The target is a DUF1845 domain-containing protein from Zoogloea, and the sequence used here may be just one domain of it. Its binding site is a helical surface rich in arginine and lysine, with an exposed tryptophan, a few aliphatic side chains and some acidic ones.

Target sequence: MNQHEGSARPANRPQRGTRITRTLDLANPRLIGVWKWNFGEVSRRLYEICVFAPTVLREAYPLDELQHLKAYIEQQALKVENMIDWTRSQFDATGLQEGEPGWMEALSADIRTPLAGAYADLFVRADLAIRLLDALWVQQALTDAGHEERTTAMRRAPLKILGETRKAHARCQNSIQALYRQRESSGLL

Starting binder, a 94-residue minibinder: MKKKLTLEEALEILEEYLIDFPKDAPKAEFYKHVEKLIDKIAEEEGDPEIAEILKKVLKKFVKKNKKDGKKDAKYIWNKFYENAEDLLEEELEE

This is the structural model for those sequences.
């Protein structure tokens, strides 16, 4: 038998299972850049965390780490929703109009996990928050500093999730490597 | 200097600036770019200590990873990000 066990986890292993392809429209150029740099990586890591690692680790799977990641993503989404709510209260108070973007770019997302869908949704909602903030700023209802602070927070929410996803992914990979070393040591080659 | 950045916060800010960097640029140009961004972030955030920390970590990373010559900037950044805390811990033990 010539079965070869290569490295335990190639980074670009094919993802099996059902895929949903979505189109998202984003207007903010900086957020589009964050998407292009990071979405594919986060989606792949979430698949490895949510689908692959449980099949390998079974009862050793760190379920508390997954729940922490879910809660973290929900926390970032809540911050974005609170910003949207805040801007809408400002429009109600001032009577100003929300405006429209001049251009949006269509982006494609392959969704293989619910958390990847939530991450994609975060981009759509953060983009909306930035458009609303821009509308307030254009109509002189926000200072330059107030606009910069708030839009920066919206752009950084996806990066915070990326960081937390990297941590959870590393913990899963470490657990998988420990399991493989244990199998080699015990003679169950 | 009102608030100090954590290593994680500084890496997040650095990454926001890196989204525009050409991924196929030479590795030496990438490292020089990251060094310039470290100084920029430290100045903008009023945290000169974070620049000292990040430069030490980057220097240790560069030394340990001289043989990754054919990897693009995104790969190198991901590896740096994933190893930065461990490299900092090594630096503090010295």
């Amino acid at each position: 038998m010539n079965q070869h066990e290569g490295s335990a986890r190639p980074a670009n292993r094919p993802q099996r299972g059902t895929r949903i392809t979505r189109t998202l429209d984003l207007a903010n150029p900086r957020l589009i850049g964050v998407w292009k740099w990071n979405f594919g990586e986060v989606s792949r890591r979430l698949y490895e965390i949510c689908v692959f690692a449980p099949t390998v680790l079974r009862e050793a799977y760190p379920l508390d780490e997954l729940q922490h990641l879910k809660a973290y993503i929900e926390q970032q989404a809540l911050k974005v929703e609170n910003m949207i709510d805040w801007t809408r209260s400002q429009f109600d108070a001032t009577g100003l109009q929300e405006g429209e973007p001049g251009w949006m770019e269509a982006l494609s997302a392959d969704i293989r996990t619910p958390l990847a869908g939530a991450y994609a949704d975060l981009f759509v909602r953060a983009d909306l928050a930035i458009r609303l903030l821009d509308a307030l700023w254009v109509q002189q209802a926000l200072t330059d500093a107030g606009h910069e602070e708030r839009t920066t927070a919206m752009r950084r929410a996806p990066l915070k999730i990326l960081g937390e996803t990297r941590k959870a992914h590393a913990r899963c990979q470490n657990s998988i490597q420990a399991l493989y070393r244990q199998r080699e040591s015990s003679g169950l080659l | 200097m009102k608030k100090k950045l954590t290593l994680e916060e500084a890496l997040e800010i650095l990454e926001e600036y890196l989204i525009d960097f050409p991924k196929d640029a030479p590795k030496a140009e990438f490292y020089k770019h990251v060094e310039k961004l470290i100084d920029k972030i430290a100045e903008e955030e009023g945290d000169p200590e974070i620049a000292e920390i990040l430069k030490k970590v980057l220097k240790k990373f560069v030394k340990k990873n001289k043989k990754d010559g054919k990897k693009d900037a995104k790969y190198i950044w991901n590896k740096f990000y994933e190893n930065a805390e461990d490299l900092l811990e090594e630096e503090l033990e010295e």

All structures and outcomes here come from computational prediction, so real binding may differ.

The binder meets the site mainly through two helices. Helix 1 lies against the target's Arg30 to Trp37 and Arg155 to Lys167, while helix 4 reaches the target's Trp37 to Arg45 and the area around Arg166. Each step makes one mutation in the baseline, meaning the best design so far, and is compared with it.

We begin with His33 to Gln in the binder's helix 2, where the histidine has no lasting contact with the target. Predicted binding is essentially unchanged. Glutamine makes no steady contact either, so this exchange of polar side chains probably happens too far from the interface to matter. The baseline keeps His33.

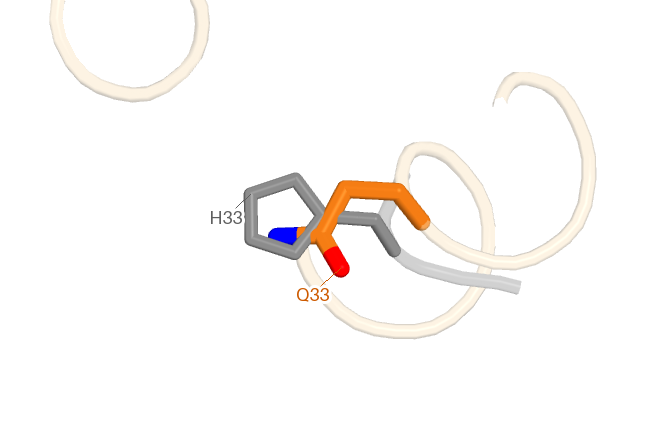
His33 to Gln, with no target residue near enough to draw; close-ups show the old side chain in gray, the new one in orange and target residues in blue. Only one of the repeated predictions is pictured each time, with dashes for its possible hydrogen bonds; the text follows the consensus of the predictions, so the two can differ.

Glu8 to Lys reverses a charge on helix 1. The glutamate forms a salt bridge with the target's Lys167 but also sits near the like-charged Glu164. The swap leaves predicted binding about where it was. Lysine now pairs with Glu164 and lies close to Lys167, so the attraction and the repulsion seem simply to trade places. Glu8 stays.

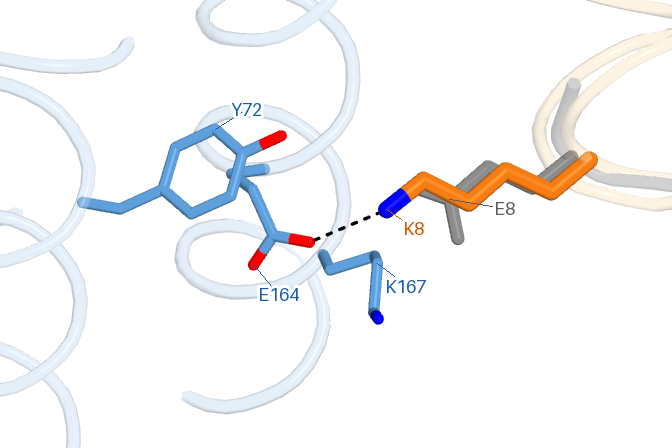
Glu8 to Lys, shown with the target's Tyr72, Glu164 and Lys167.

On helix 4, Tyr81 to Phe removes the hydroxyl from a ring that rests against the target's Gly163 and Arg166. The mutation is computed to be unfavorable. Phenylalanine lies against the same residues, so the contacts do not explain the loss. The hydroxyl may suit these polar surroundings, and the baseline retains it.

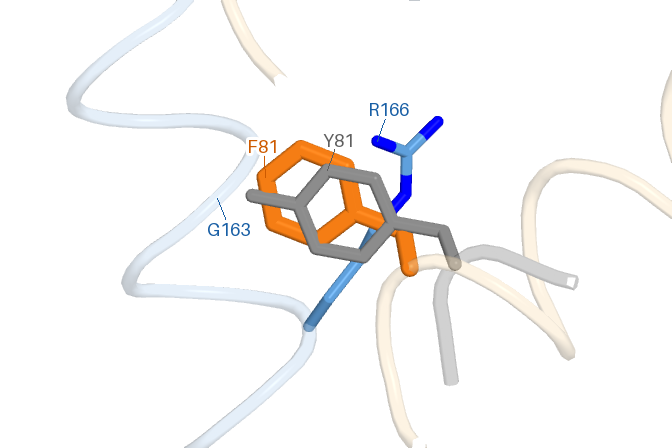
Tyr81 to Phe beside the target's Gly163 and Arg166.

Ile13 to Val shortens a helix 1 side chain that leans on the target's Arg156. Predicted binding hardly moves. Valine still reaches that arginine, which suggests that the extra carbon of isoleucine adds little. Ile13 remains.

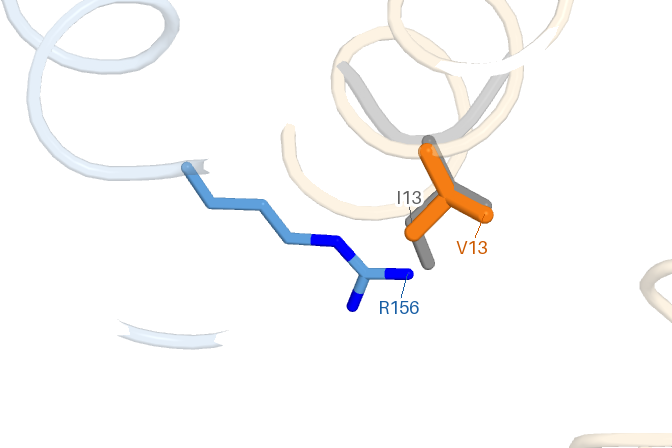
Ile13 to Val next to the target's Arg156.

Next comes Lys74 to Asp on helix 4. The lysine lies against the target's Trp37, hydrogen bonds to its backbone and to Asn38, and forms a salt bridge with Glu41, although it is also near the positive Arg166. Predicted binding is reduced, and the mutation is dropped. The mutant's placement on the target is too uncertain to read contacts from. A short, acidic side chain would presumably be unable to donate those hydrogen bonds and would repel Glu41.

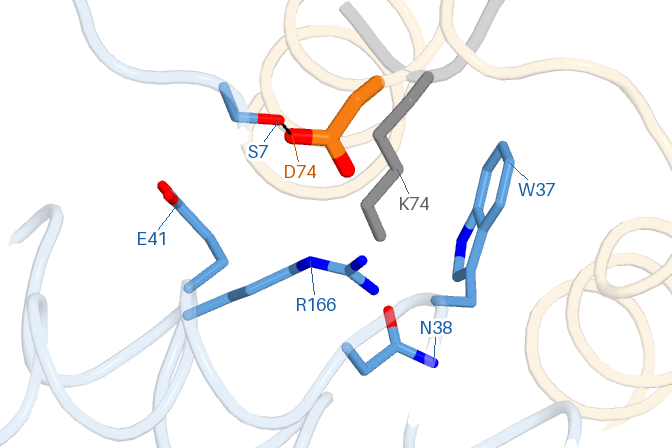
Lys74 to Asp among the target's Trp37, Asn38, Glu41 and Arg166.

Glu15 to Met alters a helix 1 residue that hydrogen bonds to the target's Trp37, touches both that ring and Leu159, and pairs with Arg166. This is computed to be unfavorable, so Glu15 is kept. No reliable binding arrangement emerges for the mutant. Methionine could in principle supply nonpolar contact, so the likely cost is the carboxylate, which serves both the tryptophan and the arginine.

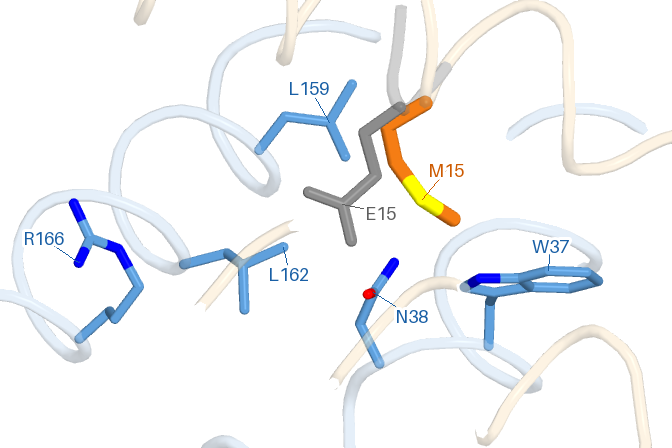
Glu15 to Met with the target's Trp37, Asn38, Leu159, Leu162 and Arg166.

Asn78 to Asp puts a charge on helix 4, where the asparagine hydrogen bonds to the target's Glu41 and Arg166. There is no clear change in predicted binding. Aspartate makes salt bridges with Arg45 and Arg166, but it sits close to the acidic Glu41, and the binder's Lys74 loses its own bridge to that residue. Gains and losses appear to cancel, and the baseline is left as it was.

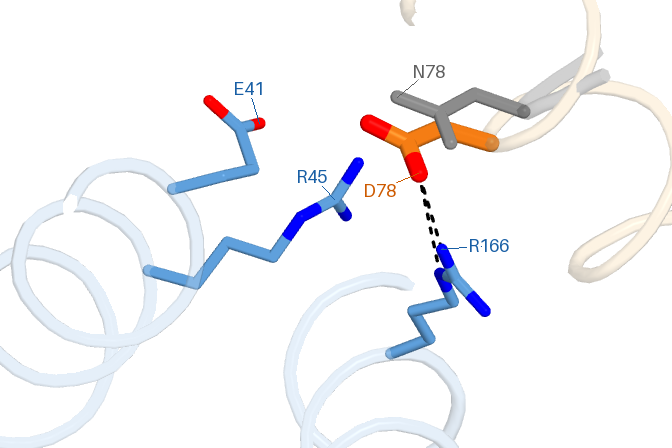
Asn78 to Asp near the target's Glu41, Arg45 and Arg166.

Glu16 to Gln neutralizes a helix 1 residue that forms salt bridges with the target's Arg30, Arg155 and Arg156. The glutamate also touches Leu159 and shares a backbone hydrogen bond with Arg30. Predicted binding is sharply reduced, and the binder no longer has a dependable position on the target. Glutamine is almost the same size and shape as glutamate, which points to the negative charge as what this arginine cluster needs. Glu16 stays.

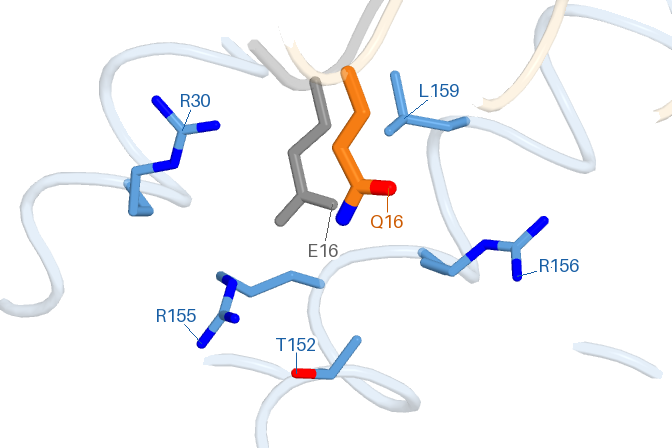
Glu16 to Gln with the target's Arg30, Arg155, Arg156 and Leu159.

With Asn78 to Val, a small nonpolar side chain replaces the amide that hydrogen bonds to the target's Glu41 and Arg166. The mutation is computed to be favorable, and Val78 enters the baseline. Valine only grazes Glu41, Arg45 and Arg166, and the binder's Glu12 stops packing against the target's Lys160, so the contacts offer no obvious explanation. One possibility is that a neutral, nonbonding residue leaves these charged groups free for other partners, whereas aspartate disturbed the pairing of Lys74.

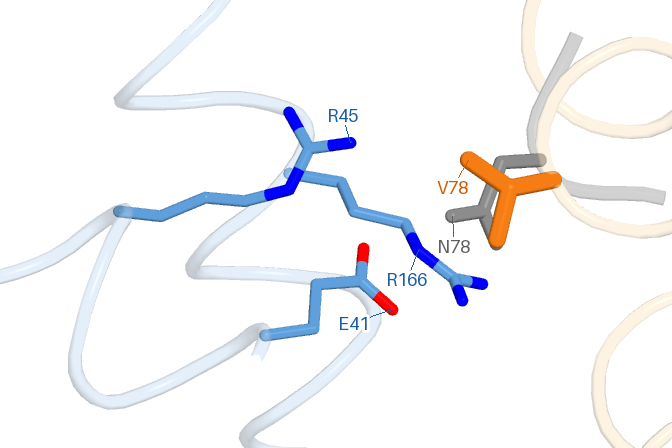
Asn78 to Val, drawn with the target's Glu41, Arg45 and Arg166.

Glu8 to Phe places an aromatic ring where the baseline has a salt bridge to the target's Lys167. Predicted binding is about the same. The ring only brushes Lys167; elsewhere, the binder's Glu12 regains its packing against Lys160, and Lys74 loses its hydrogen bond to the target's Asn38. Since acidic, basic and aromatic residues all fare alike at position 8, its salt bridge seems dispensable. The mutation is not carried forward.

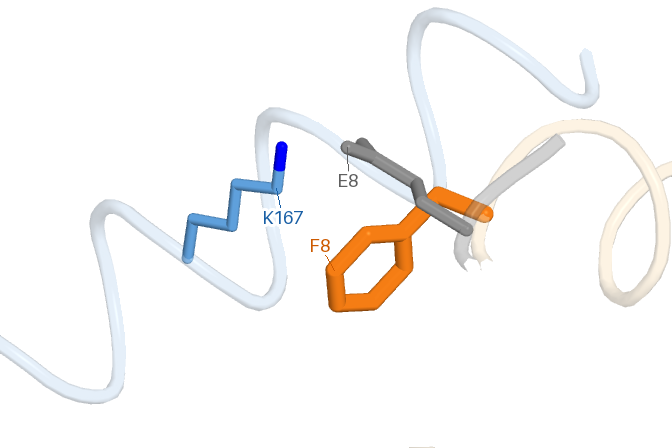
Glu8 to Phe beside the target's Lys167.

Ile19 to Glu introduces a charge on helix 1, where the isoleucine covers the target's Arg30, Gly33, Val34 and Trp37. The effect on predicted binding is negligible. Glutamate keeps only a light touch on Trp37, but the binder's Glu12 settles against the target's Leu159 and Lys160, and Lys74 against Glu41. Either these shifts compensate or the isoleucine's broad contact is worth less than it looks. Ile19 is retained.

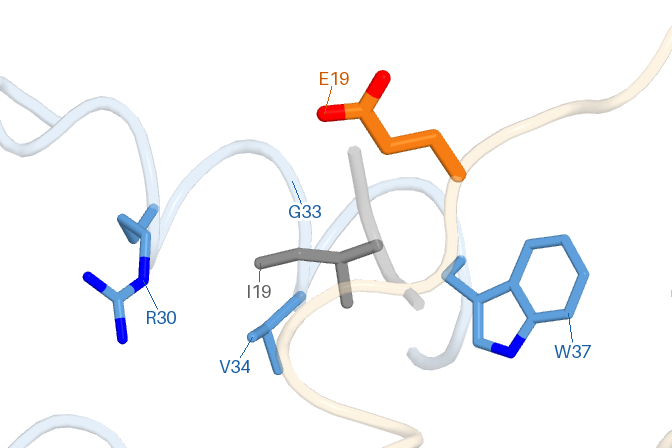
Ile19 to Glu facing the target's Arg30, Gly33, Val34 and Trp37.

Glu82 to Met changes the helix 4 residue that forms a salt bridge with the target's Arg45. This is computed to be strongly unfavorable, and Glu82 stays. The mutant has no trustworthy bound structure to inspect. Methionine has similar reach but no charge, so the ion pair probably helps hold this part of helix 4 in place. Compare Glu8: salt bridges that look alike can differ greatly in importance.

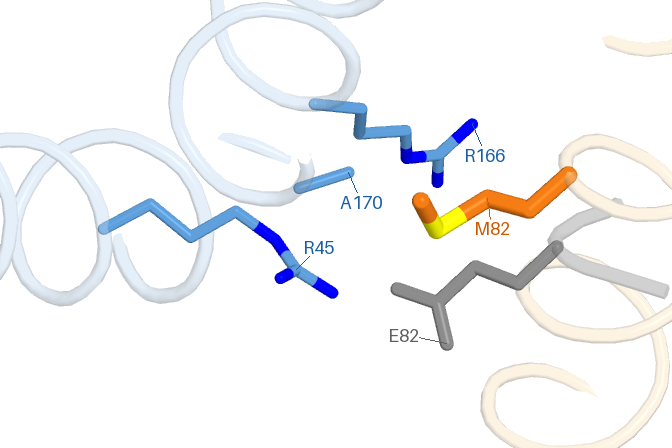
Glu82 to Met with the target's Arg45, Arg166 and Ala170.

Phe21 to Ile falls in the loop after helix 1, where the phenylalanine makes only glancing contact with the target's Trp37. Predicted binding is improved, and Ile21 joins Val78 in the baseline. A backbone hydrogen bond now links position 21 to Trp37. The binder's Glu12, Glu15 and Lys74 also gain packing against the target's Lys160, Leu162 and Glu41, respectively. An isoleucine side chain cannot hydrogen bond, so it probably acts indirectly, letting the loop and nearby helices settle more closely.

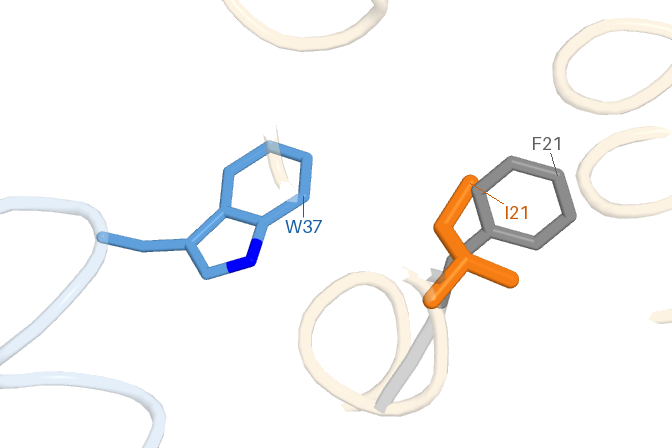
Phe21 to Ile near the target's Trp37.

Ala73 to Leu enlarges a helix 4 residue that just reaches the target's Trp37. Predicted binding is effectively unchanged. Leucine gets no better hold on the ring, and the backbone hydrogen bond from the binder's Ile21 disappears. Extra bulk here apparently adds no useful contact, and that hydrogen bond may not be the main benefit of Ile21. The baseline keeps Ala73.

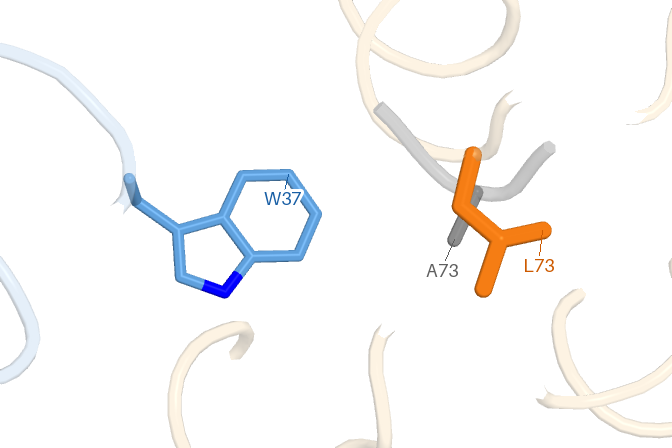
Ala73 to Leu alongside the target's Trp37.

Lys74 to Leu makes a charged position purely nonpolar. In the current baseline, the lysine rests on the target's Trp37 and Glu41, pairs with Glu41, and hydrogen bonds to Asn38 and the Trp37 backbone, with Arg166 still nearby. Predicted binding is greatly reduced, and the mutation is discarded. The mutant cannot be placed on the target with confidence. Leucine, like aspartate, lacks the terminal amino group, which suggests that hydrophobic contact with the tryptophan cannot replace the polar network.

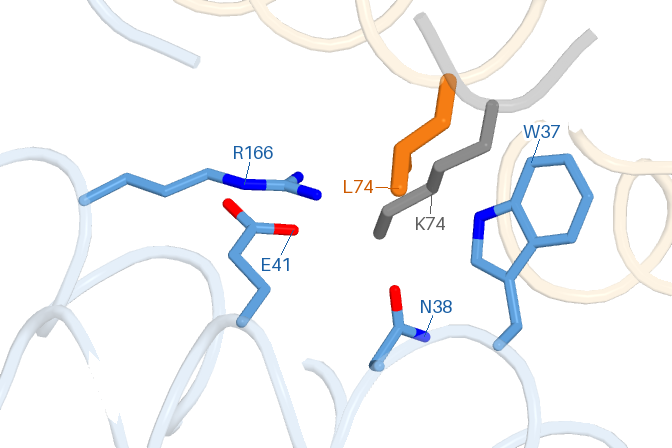
Lys74 to Leu, shown with the target's Trp37, Asn38, Glu41 and Arg166.

Tyr81 to Thr exchanges the ring, which now lies against the target's Arg166, for a short side chain with a hydroxyl. The change is computed to be highly unfavorable. Threonine scarcely reaches Arg166, and the binder's Ile21 loses its backbone hydrogen bond to the target's Trp37. Together with the phenylalanine result, this suggests that the position needs both a broad ring against the arginine and a hydroxyl at its far end. Tyr81 stays.

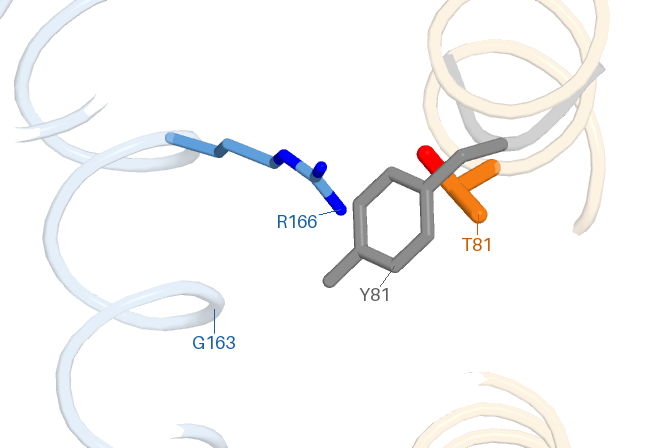
Tyr81 to Thr with the target's Gly163 and Arg166.

Ile19 to Pro again replaces the helix 1 side chain spread across the target's Arg30, Gly33, Val34 and Trp37. Predicted binding is improved, so Pro19 is added to the baseline. Proline touches a smaller area, just Gly33 and Trp37, and the binder's Glu15 is no longer close to the target's like-charged Glu41. Proline rings often sit well against tryptophan, and the constrained backbone may shape the end of the helix to fit. This would agree with the glutamate result, where giving up the isoleucine's packing had no net cost.

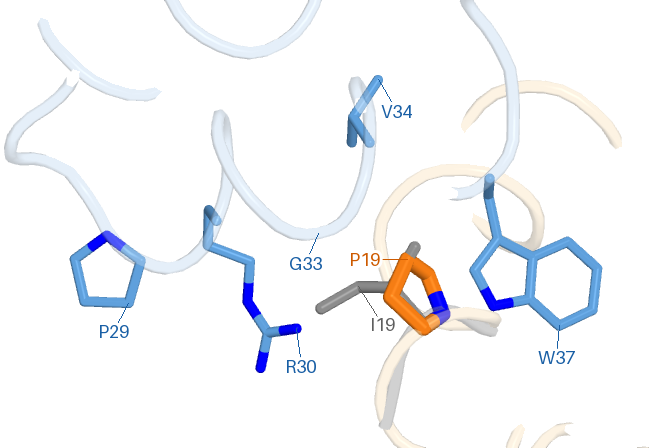
Ile19 to Pro with the target's Pro29, Arg30, Gly33, Val34 and Trp37.

Lys74 to Glu puts a fairly long acidic side chain in place of the lysine that engages the target's Trp37, Asn38 and Glu41 and sits near Arg166. The mutation is computed to be unfavorable and is not kept. The lysine's hydrogen bonds, packing and salt bridge are gone, leaving glutamate next to the like-charged Glu41. Aspartate, leucine and glutamate all fall short here, which suggests that the lysine's bonds outweigh any repulsion from Arg166.

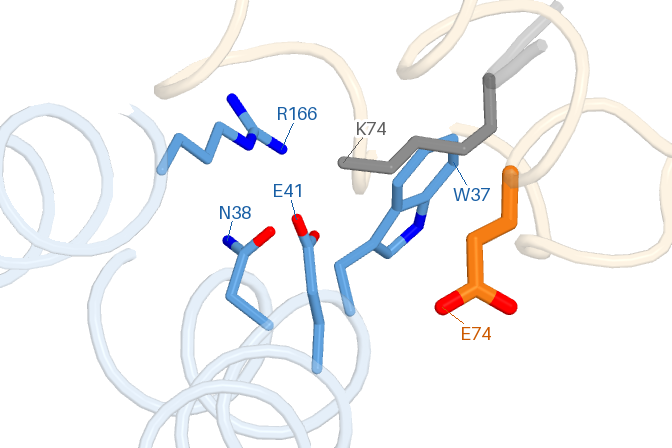
Lys74 to Glu beside the target's Trp37, Asn38, Glu41 and Arg166.

The best design overall carries Asn78 to Val, Phe21 to Ile and Ile19 to Pro. Its predicted binding is greatly improved over the start, and its interface is modelled with confidence.

Final sequence: MKKKLTLEEALEILEEYLPDIPKDAPKAEFYKHVEKLIDKIAEEEGDPEIAEILKKVLKKFVKKNKKDGKKDAKYIWVKFYENAEDLLEEELEE

In this design, the end of helix 1 and the following loop gather around the target's Arg30 and Trp37. The binder's Tyr17 lies against Arg30 and Asp20 forms a salt bridge with it, while Leu18, Pro19 and Lys23 rest on Trp37. Lys23 also hydrogen bonds to the backbone of the target's Lys36. Neither Ile21 nor Val78 is a prominent contact, which is consistent with their helping indirectly.

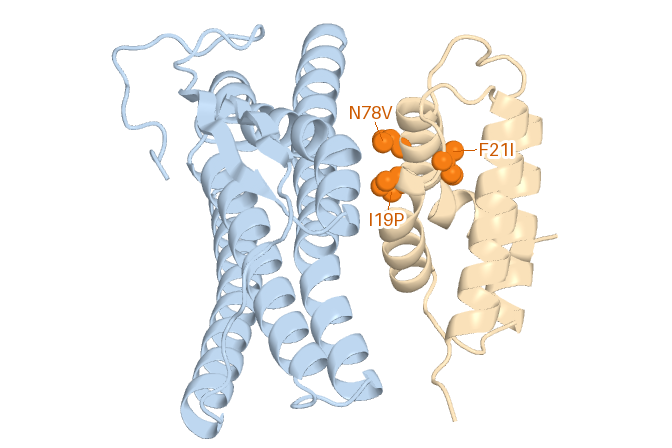
The whole final complex, with the target in pale blue, the binder in pale orange and the side chains that differ from the start as orange spheres.

For this target, the predictions favor a binder that matches the site's charges residue by residue. On helix 1, they favor glutamate at position 16 for the target's Arg155 and Arg156, and at position 15 for Arg166. On helix 4, they favor glutamate at 82 for the target's Arg45, tyrosine at 81 against Arg166, and lysine at 74 to engage Trp37, Asn38 and Glu41. Around these anchors, the preferred residues are nonpolar: proline at 19 against the tryptophan, isoleucine at 21 in the loop, and valine at 78 among the charged groups. Binder positions 8, 13, 33 and 73 tolerate the substitutions tried, without a predicted gain. The changes to avoid are removing the charge at 15, 16 or 82, making position 74 acidic or nonpolar, and stripping Tyr81 of either its ring or its hydroxyl.